# A nanobody against a bacterial SpoIIE family protein phosphatase

Target sequence: PGYLPLAGETASGDAWAVARQRHTLTLLMVDGLGHGPEAAKAATAAVQAMAQQPSLRPAEQLAVCHQALRTTRGAALAVALLDPAAGLLHFAGVGNISACIIDHGPRRQLVSHNGIVGHNMRKVQEFTLPCAPGALIVMASDGISTQWDLDQYPGLAGCAPSVIAAVLLRDCARGRDDASVLVQRCPEAA

Starting nanobody: QVQLVESGGGLVQAGGSLRLSCAASGSIFSTGPSGWYRQAPGKQRELVAVITSSGSTKYADSVEGRSTISSDNAKNTVYLQLSSLKPEDTAVYYCNAFRFTYVEGIILEEYWGQGTQVTVSS

Predicted starting complex, target first:
């Protein structure tokens, strides 16, 4: 039963991480401020913080990353916790990483707070939304235009997440070197 | 796939000590966090102790001061030493670990052992 419903495409200065637990899946995307080594330092610190504590809820993960990034230039950060058995997704984000759920209709945007993780981050609210098995979760750094619509590509929404990610990176990158997209299909409940 | 196998449980008198071991079939403890959880009959599984790949530790309040978690990467094993055991420590103890993989991004996969019974008699 192979279903590798995860795919990511990254460029310099961005990073992502995924933690797979028995019943849940946690997705993290980070976009370090600036370019080159400083952005990479922030991105690396965020994914390393998740690697040390991979079982945190989204708002908790942001708080831990906030402390870990204090010695960096900071970052935009988004965290989604997928609970297929409950049919729910929990989300918290700060900055300009876009995130949405696509499930048989218009995509539903996930809302992030203004701020910079590591520096200017106020209280973060965690949101909970329906997310049934088979739904797509798409997260993208600000190097990816938000003007895409999967319905303009016949059959694409049913393809493997890696194909979807590749199309979005090909067609929707804004021409900056820093562009990343992560596509995850919500797995069946275990 | 990584298998985690706990050992070292058993029956012990209150006030005694036990050392639990968790052996892994593959290299896992040097890259990600690992720890011990326990579940008494009719109760939810609860954290006992965690150790990170960098060696930082955290303990539940109920065992702090009388427990020690440690790892031996050469033996691919994580240990939990419990002392001053109480009947309330009676539970099945489970080993937990995350396997760290880097492929363009970072993937962490959680593994659990089957558990080892600890029974503390008064």
């Amino acid at each position: 039963p192979g279903y590798l419903p995860l795919a990511g495409e990254t460029a310099s200065g961005d990073a992502w991480a995924v933690a797979r637990q028995r019943h849940t899946l946690t997705l993290l995307m980070v976009d370090g401020l600036g370019h080159g080594p400083e952005a990479a330092k922030a991105a690396t610190a965020a994914v390393q913080a998740m690697a040390q504590q991979p079982s945190l809820r989204p708002a908790e993960q942001l708080a831990v990353c906030h402390q870990a990034l204090r010695t960096t230039r900071g970052a935009a950060l988004a965290v989604a916790l997928l609970d297929p058995a409950a049919g729910l997704l929990h989300f918290a984000g700060v900055g300009n990483i876009s995130a949405c759920i696509i499930d048989h209709g218009p995509r539903r945007q996930l809302v992030s707070h203004n701020g910079i993780v590591g520096h200017n981050m106020r209280k973060v609210q965690e949101f909970t939304l329906p997310c049934a098995p088979g739904a797509l979760i798409v997260m993208a750094s600000d190097g990816i235009s938000t003007q895409w619509d999967l319905d303009q590509y016949p059959g694409l929404a049913g393809c493997a997440p890696s194909v979807i990610a590749a199309v979005l990176l090909r067609d929707c990158a804004r021409g900056r070197d820093d562009a990343s997209v992560l596509v995850q299909r919500c797995p069946e409940a275990a | 796939q990584v298998q985690l196998v706990e050992s070292g449980g058993g029956l012990v008198q209150a006030g005694g000590s036990l050392r639990l071991s968790c052996a892994a079939s593959g290299s896992i403890f040097s890259t990600g966090p690992s720890g011990w959880y326990r579940q008494a009959p009719g109760k939810q599984r609860e954290l006992v102790a965690v150790i990170t790949s960098s060696g930082s530790t955290k303990y539940a309040d109920s065992v702090e001061g009388r427990s020690t978690i440690s790892s031996d990467n050469a033996k691919n094993t994580v240990y939990l030493q419990l002392s001053s055991l109480k009947p309330e420590d009676t539970a099945v103890y489970y080993c937990n670990a995350f396997r760290f993989t880097y492929v363009e991004g970072i993937i962490l996969e959680e593994y659990w052992g089957q558990g080892t019974q600890v029974t503390v008699s008064s």

The site spans a target strand (W16 to R20), the following loop (Q21, R22), and a helix (V47 to Q52) leading to P54. The nanobody's CDR3 pairs with the strand through backbone hydrogen bonds, while CDR1 and CDR2 meet the helix end. Numbering is sequential along each chain and follows no antibody scheme.

All structures and binding effects here are computed, and none has been tested by experiment. Each mutant is built from, and compared with, the incumbent, the best design so far. Replacements always refer to the nanobody.

## The strand pairing and the helix end

I106M with E110L, both in CDR3, makes the modelled interaction much weaker. No reliable pose emerges. In the incumbent, I106 pairs with target W16 and V18, and E110 hydrogen-bonds to target R20, Q21 and R22. Leucine cannot make side-chain hydrogen bonds, which may contribute.

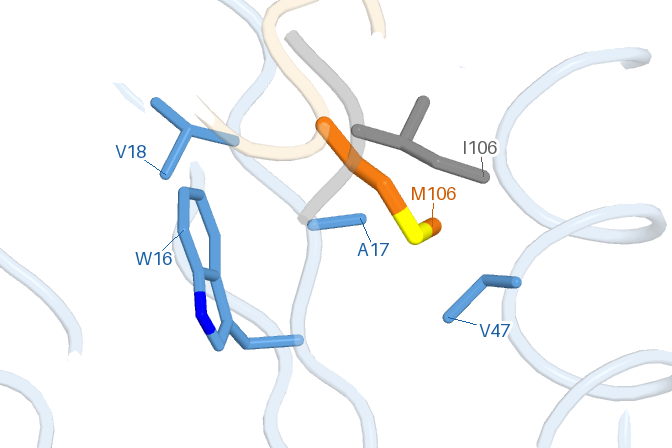
I106M overlaid on the incumbent's pose near target W16, A17, V18 and V47, with the old side chain gray, the new one orange and target residues blue. Dashes in these pictures mark polar contacts in a single prediction; the description keeps to bonds found in a majority of the models.

With P33I in CDR1, S53H in CDR2 and F98H in CDR3, the modelled interaction weakens sharply. P33 and F98 normally rest against target P54, and S53 hydrogen-bonds to target Q52. The mutant's placement is uncertain, so disruption of this patch is only an inference.

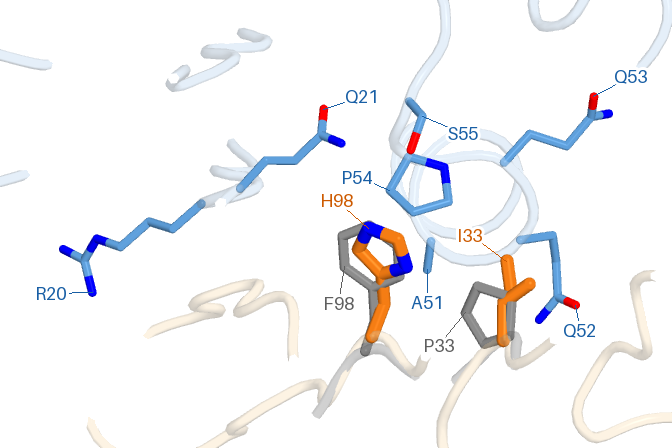
F98H and P33I overlaid on the incumbent's pose near target Q21, Q52 and P54.

S53M plus I106V gives a weaker modelled interaction. Valine preserves the backbone pairing and the nonpolar contacts with target A17 and V47. Methionine loses serine's hydrogen bond and only grazes target A51 and Q52, making it the likelier cause.

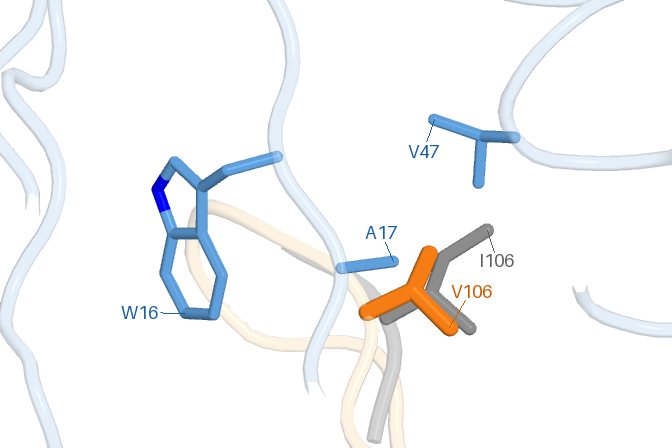
I106V beside target W16, A17 and V47.

E104D and G105E, in CDR3, leave the modelled interaction far weaker, with no dependable pose. E104 already lies near the like-charged target E9, and G105 skims target W16. Adding another acid while removing a flexible glycine may disfavor the loop's approach to the strand.

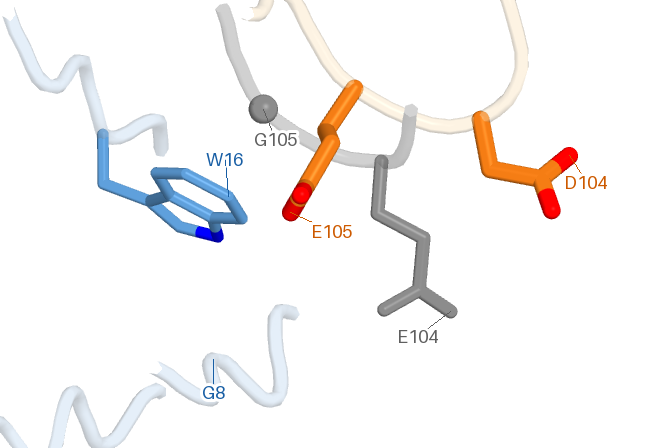
G105E and E104D overlaid on the incumbent's pose near target G8 and W16.

Combining F100Q in CDR3 with I106V strengthens the modelled interaction. Valine again keeps isoleucine's contacts, while glutamine only brushes target A51, which phenylalanine had leaned against. These contacts do not explain the gain, and neither replacement is isolated. Both enter the incumbent.

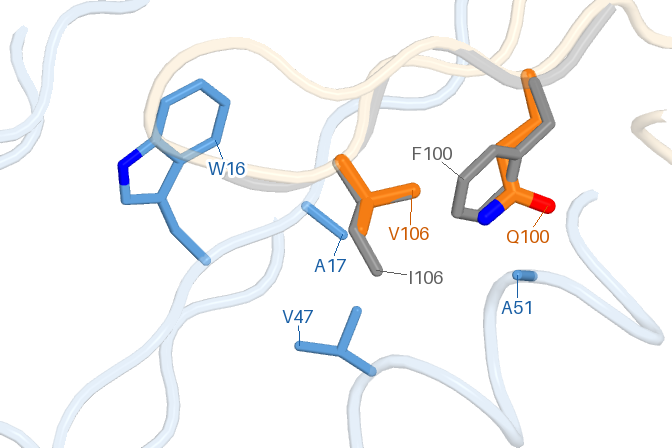
I106V and F100Q with target W16, A17, V47 and A51.

## The CDR3 approach and the CDR2 contact

The modelled interaction gets stronger with Y102R and V103S in CDR3. Neither old residue contacts the target consistently; R102 now grazes target Q48, and S103 stays clear. Polar side chains may suit these positions, but the contacts offer little explanation, especially as like charges approach each other: framework R45 near target R22, and E104 near target E9. Both replacements are carried forward.

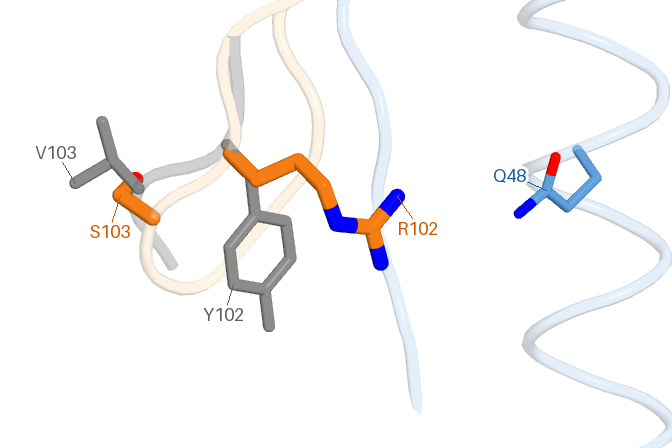
Y102R and V103S with target Q48.

G105F together with I107V, also in CDR3, weakens the modelled interaction. Phenylalanine settles against target W16, but the shorter valine gives up isoleucine's contacts with target L6 and W16 and barely reaches V18. Backbone hydrogen bonds from E104 to target T10 and from V106 to target W16 disappear. The new aromatic contact and relief from target E9 apparently cannot compensate.

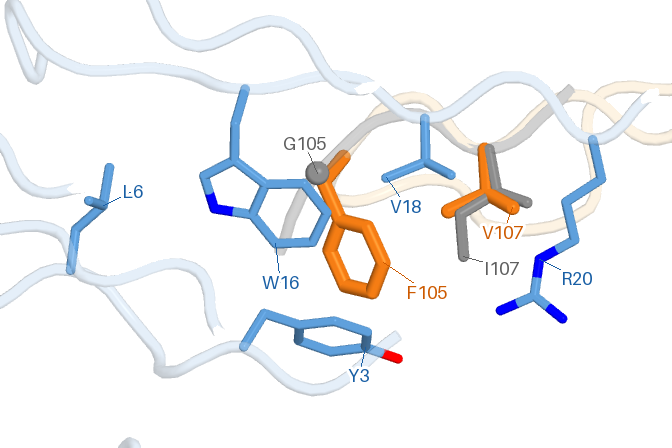
I107V and G105F among target L6, W16 and V18.

T52D and S53T in CDR2, combined with E104G, yield a stronger modelled interaction. D52 still lies against target Q52 but loses threonine's hydrogen bond. T53 makes backbone and side-chain hydrogen bonds to that glutamine, which S53 only brushes in the incumbent, and P33 also gains contact with it. G104 gives up the bond to target T10 but removes the charge near E9. Either region could account for the gain, and all three replacements are kept.

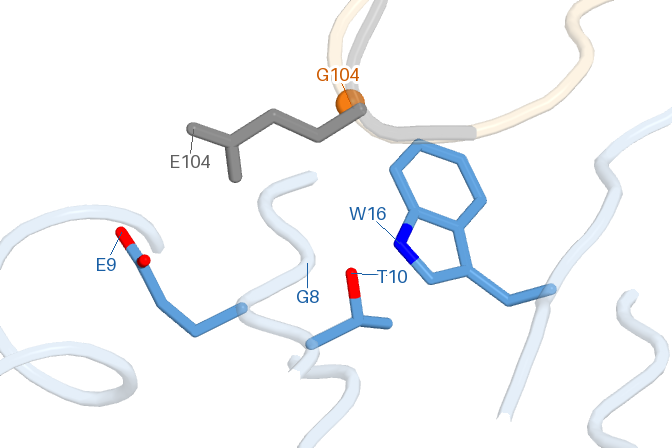
E104G near target G8, E9, T10 and W16.

## Side chains along the strand and around target Q52

L108F with E109R, in CDR3, greatly weakens the modelled interaction. The incumbent's L108 fits against target A19 and A51, and E109 forms a salt bridge with target R20. The mutant has no trustworthy pose, but a ring could crowd the alanines, and arginine would face a like charge.

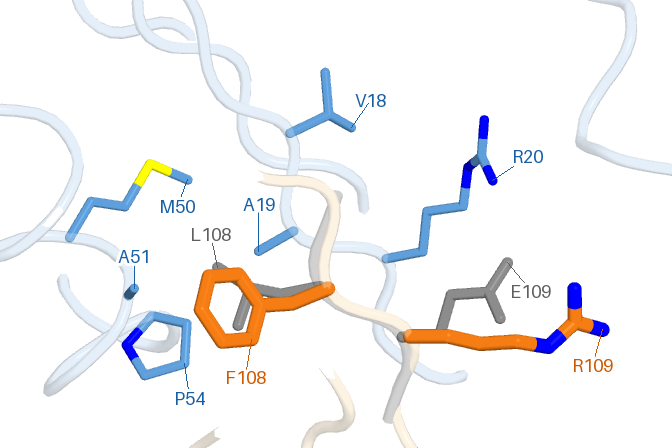
L108F and E109R overlaid on the incumbent's pose near target A19, R20 and A51.

A much weaker modelled interaction follows from S54I in CDR2 with G105R and I107R. Beforehand, S54 lightly touches target Q52, while G105 skims target W16 and I107 lies against it. The new pose is unresolved. Long, charged side chains may be poor substitutes beside the tryptophan ring.

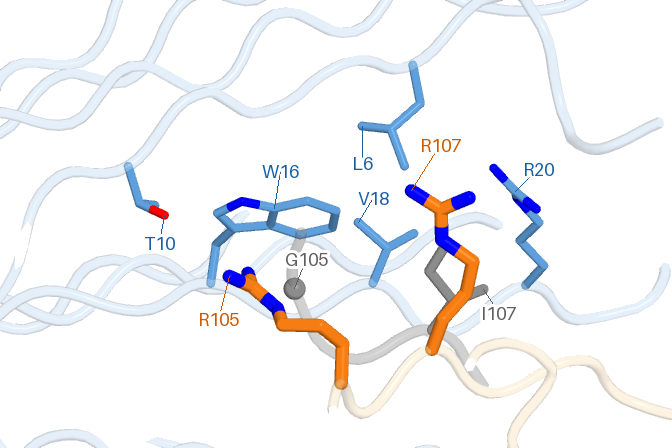
I107R and G105R overlaid on the incumbent's pose near target L6, W16 and R20.

P33A, T53I and E109D together weaken the modelled interaction considerably. Aspartate retains the salt bridge with target R20. Alanine keeps contact with target Q52 but loses P54, and isoleucine, lacking threonine's hydroxyl, no longer engages the target steadily. The losses at the helix end are the more plausible cause.

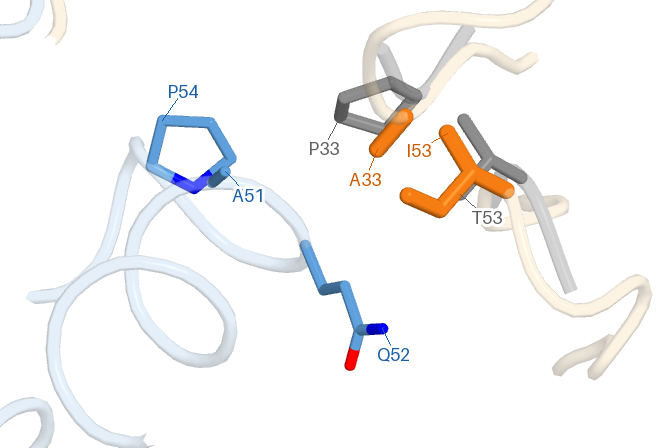
P33A and T53I near target A51, Q52 and P54.

Under D52L and G105I, the modelled interaction becomes far weaker. Leucine contacts target Q52 as aspartate does, and isoleucine, like glycine, only skims target W16. V106 and L108 gain contacts with target A51 and P54 respectively, but V106 loses its backbone bond to target W16. That bond also breaks in the G105F mutant, suggesting that bulk at 105 disturbs the pairing.

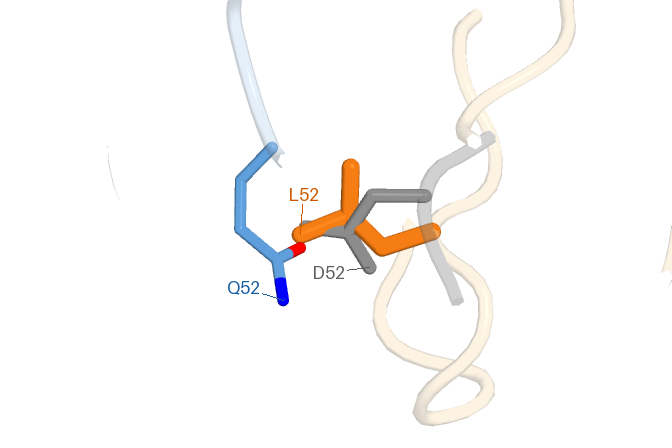
D52L beside target Q52.

P33S paired with L108I makes the modelled interaction much weaker. Serine only grazes target Q52 and P54, where proline sits snugly. Isoleucine preserves the backbone pairing and adds target M50 and P54 to leucine's contacts. Losing the proline ring may be costly, or the branched isoleucine may fit poorly despite touching more.

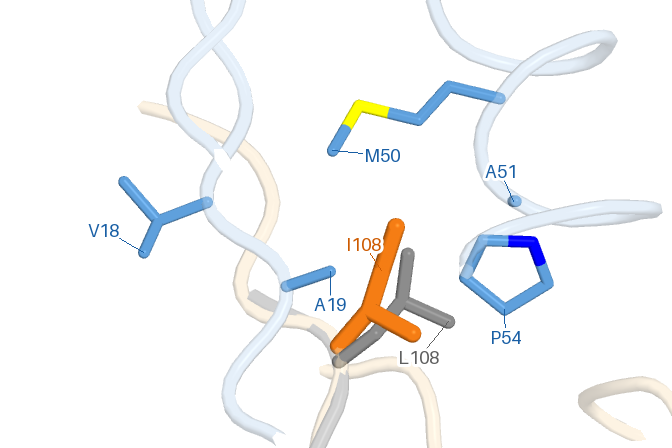
L108I among target A19, M50, A51 and P54.

The modelled interaction weakens markedly with G104N and V106Y. Asparagine loses glycine's faint contact with target T10. Tyrosine keeps valine's pairing and nonpolar contacts and also reaches target Q48. Crowding or reduced loop flexibility is possible, but the contacts give no clear reason.

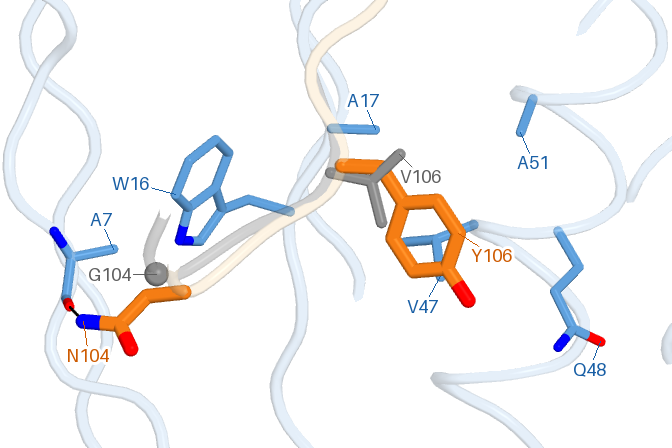
V106Y and G104N near target W16, A17, V47 and Q48.

D52F, T53S and V106A produce a far weaker modelled interaction. Phenylalanine extends contact from target Q52 to target Q53, but the nanobody's S53 loses the hydrogen bonds threonine makes, so a hydroxyl alone seems insufficient here. Alanine keeps the strand pairing yet is too short to reach target V47. Both losses may contribute.

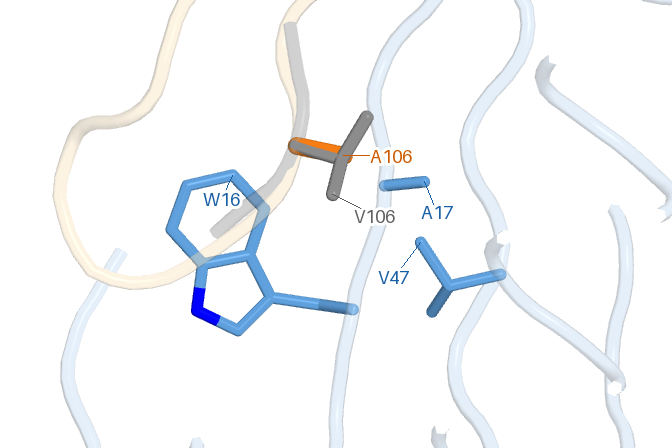
V106A beside target W16, A17 and V47.

## The target loop and the neighboring nonpolar patch

With Q100Y, G105S and E110G, the modelled interaction is much weaker, and the complex cannot be placed reliably. Q100 and G105 touch the target only lightly in the incumbent, whereas E110 engages target R20, Q21 and R22. Glycine removes that polar side chain and may loosen the end of the paired strand.

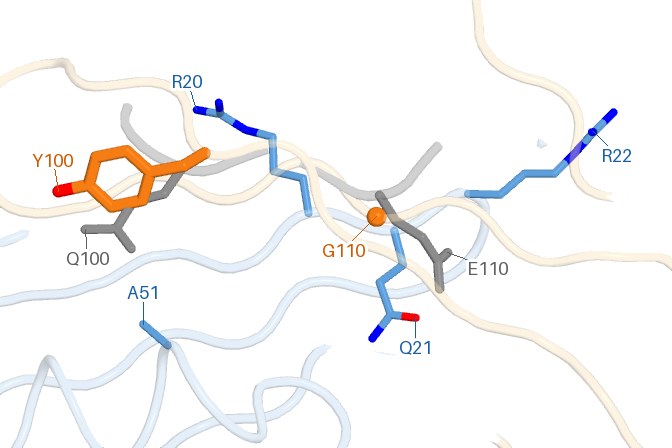
E110G and Q100Y overlaid on the incumbent's pose near target R20, Q21, R22 and A51.

P33R, F98N and E109Q weaken the modelled interaction substantially. R33 and N98 both lose target P54 and only brush target Q52 and Q21 respectively. Neutral Q109 lies against target R20 without a salt bridge. Although L108 now reaches target P54, D52 and T53 lose their hold on target Q52. These combined losses probably explain the result.

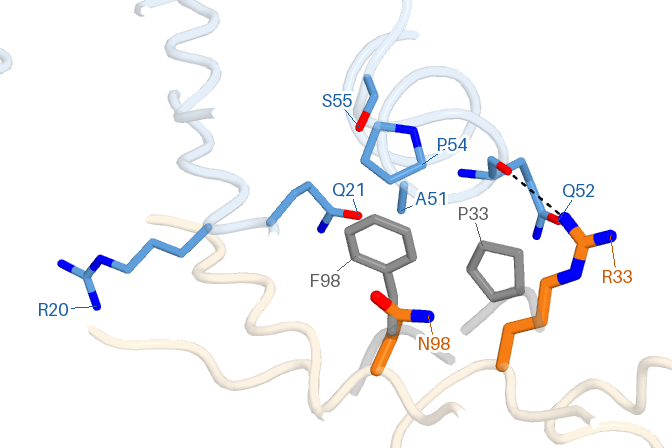
F98N and P33R near target Q21, Q52 and P54.

T53Q with L108Y leaves the modelled interaction far weaker, without a credible pose. Glutamine may be too long to reproduce threonine's hydrogen bonds to target Q52. Tyrosine, like phenylalanine earlier, may be too bulky for leucine's place against target A19 and A51.

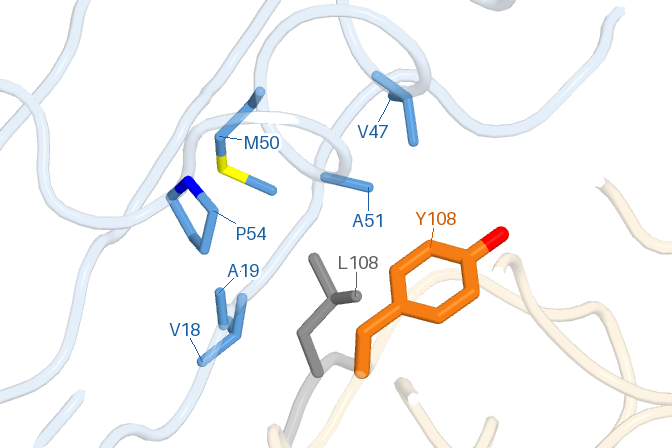
L108Y overlaid on the incumbent's pose near target A19, M50, A51 and P54.

## The complete interface

The best design carries T52D, S53T, F100Q, Y102R, V103S, E104G and I106V. Its modelled interaction is much stronger than the starting nanobody's, and its interface is predicted with confidence.

Final nanobody: QVQLVESGGGLVQAGGSLRLSCAASGSIFSTGPSGWYRQAPGKQRELVAVIDTSGSTKYADSVEGRSTISSDNAKNTVYLQLSSLKPEDTAVYYCNAFRQTRSGGVILEEYWGQGTQVTVSS

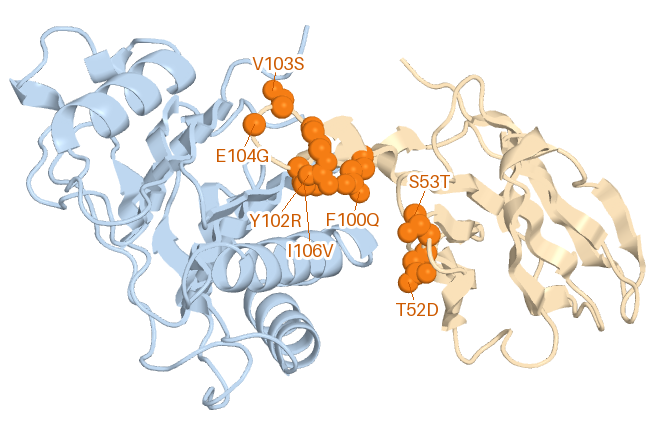
The final complex, with the target pale blue, the nanobody pale orange and side chains that differ from the start shown as orange spheres.

Because replacements always come in groups, individual preferences remain inferences. The predictions favor a CDR3 whose positions 106, 108 and 110 pair with the target backbone at W16, V18 and R20. Medium aliphatic side chains suit this stretch: V106 against target A17 and V47, I107 against W16, and L108 against A19 and A51. An acid at 109 complements target R20, and E110 supplies hydrogen bonds to the target's Q21–R22 loop.

At the helix end, the models favor the nonpolar rings of P33 and F98 against target P54, with D52 and a hydrogen-bonding T53 at target Q52. Leading into the strand, they favor polar residues at 100, 102 and 103 and glycines at 104 and 105.

The predictions argue against bulk at 105, aromatic rings at 106 or 108, positive charge at 107 or 109, and replacing P33 or E110. Extra nonpolar contact does not appear to repay a lost backbone pairing or a lost hold on target Q52.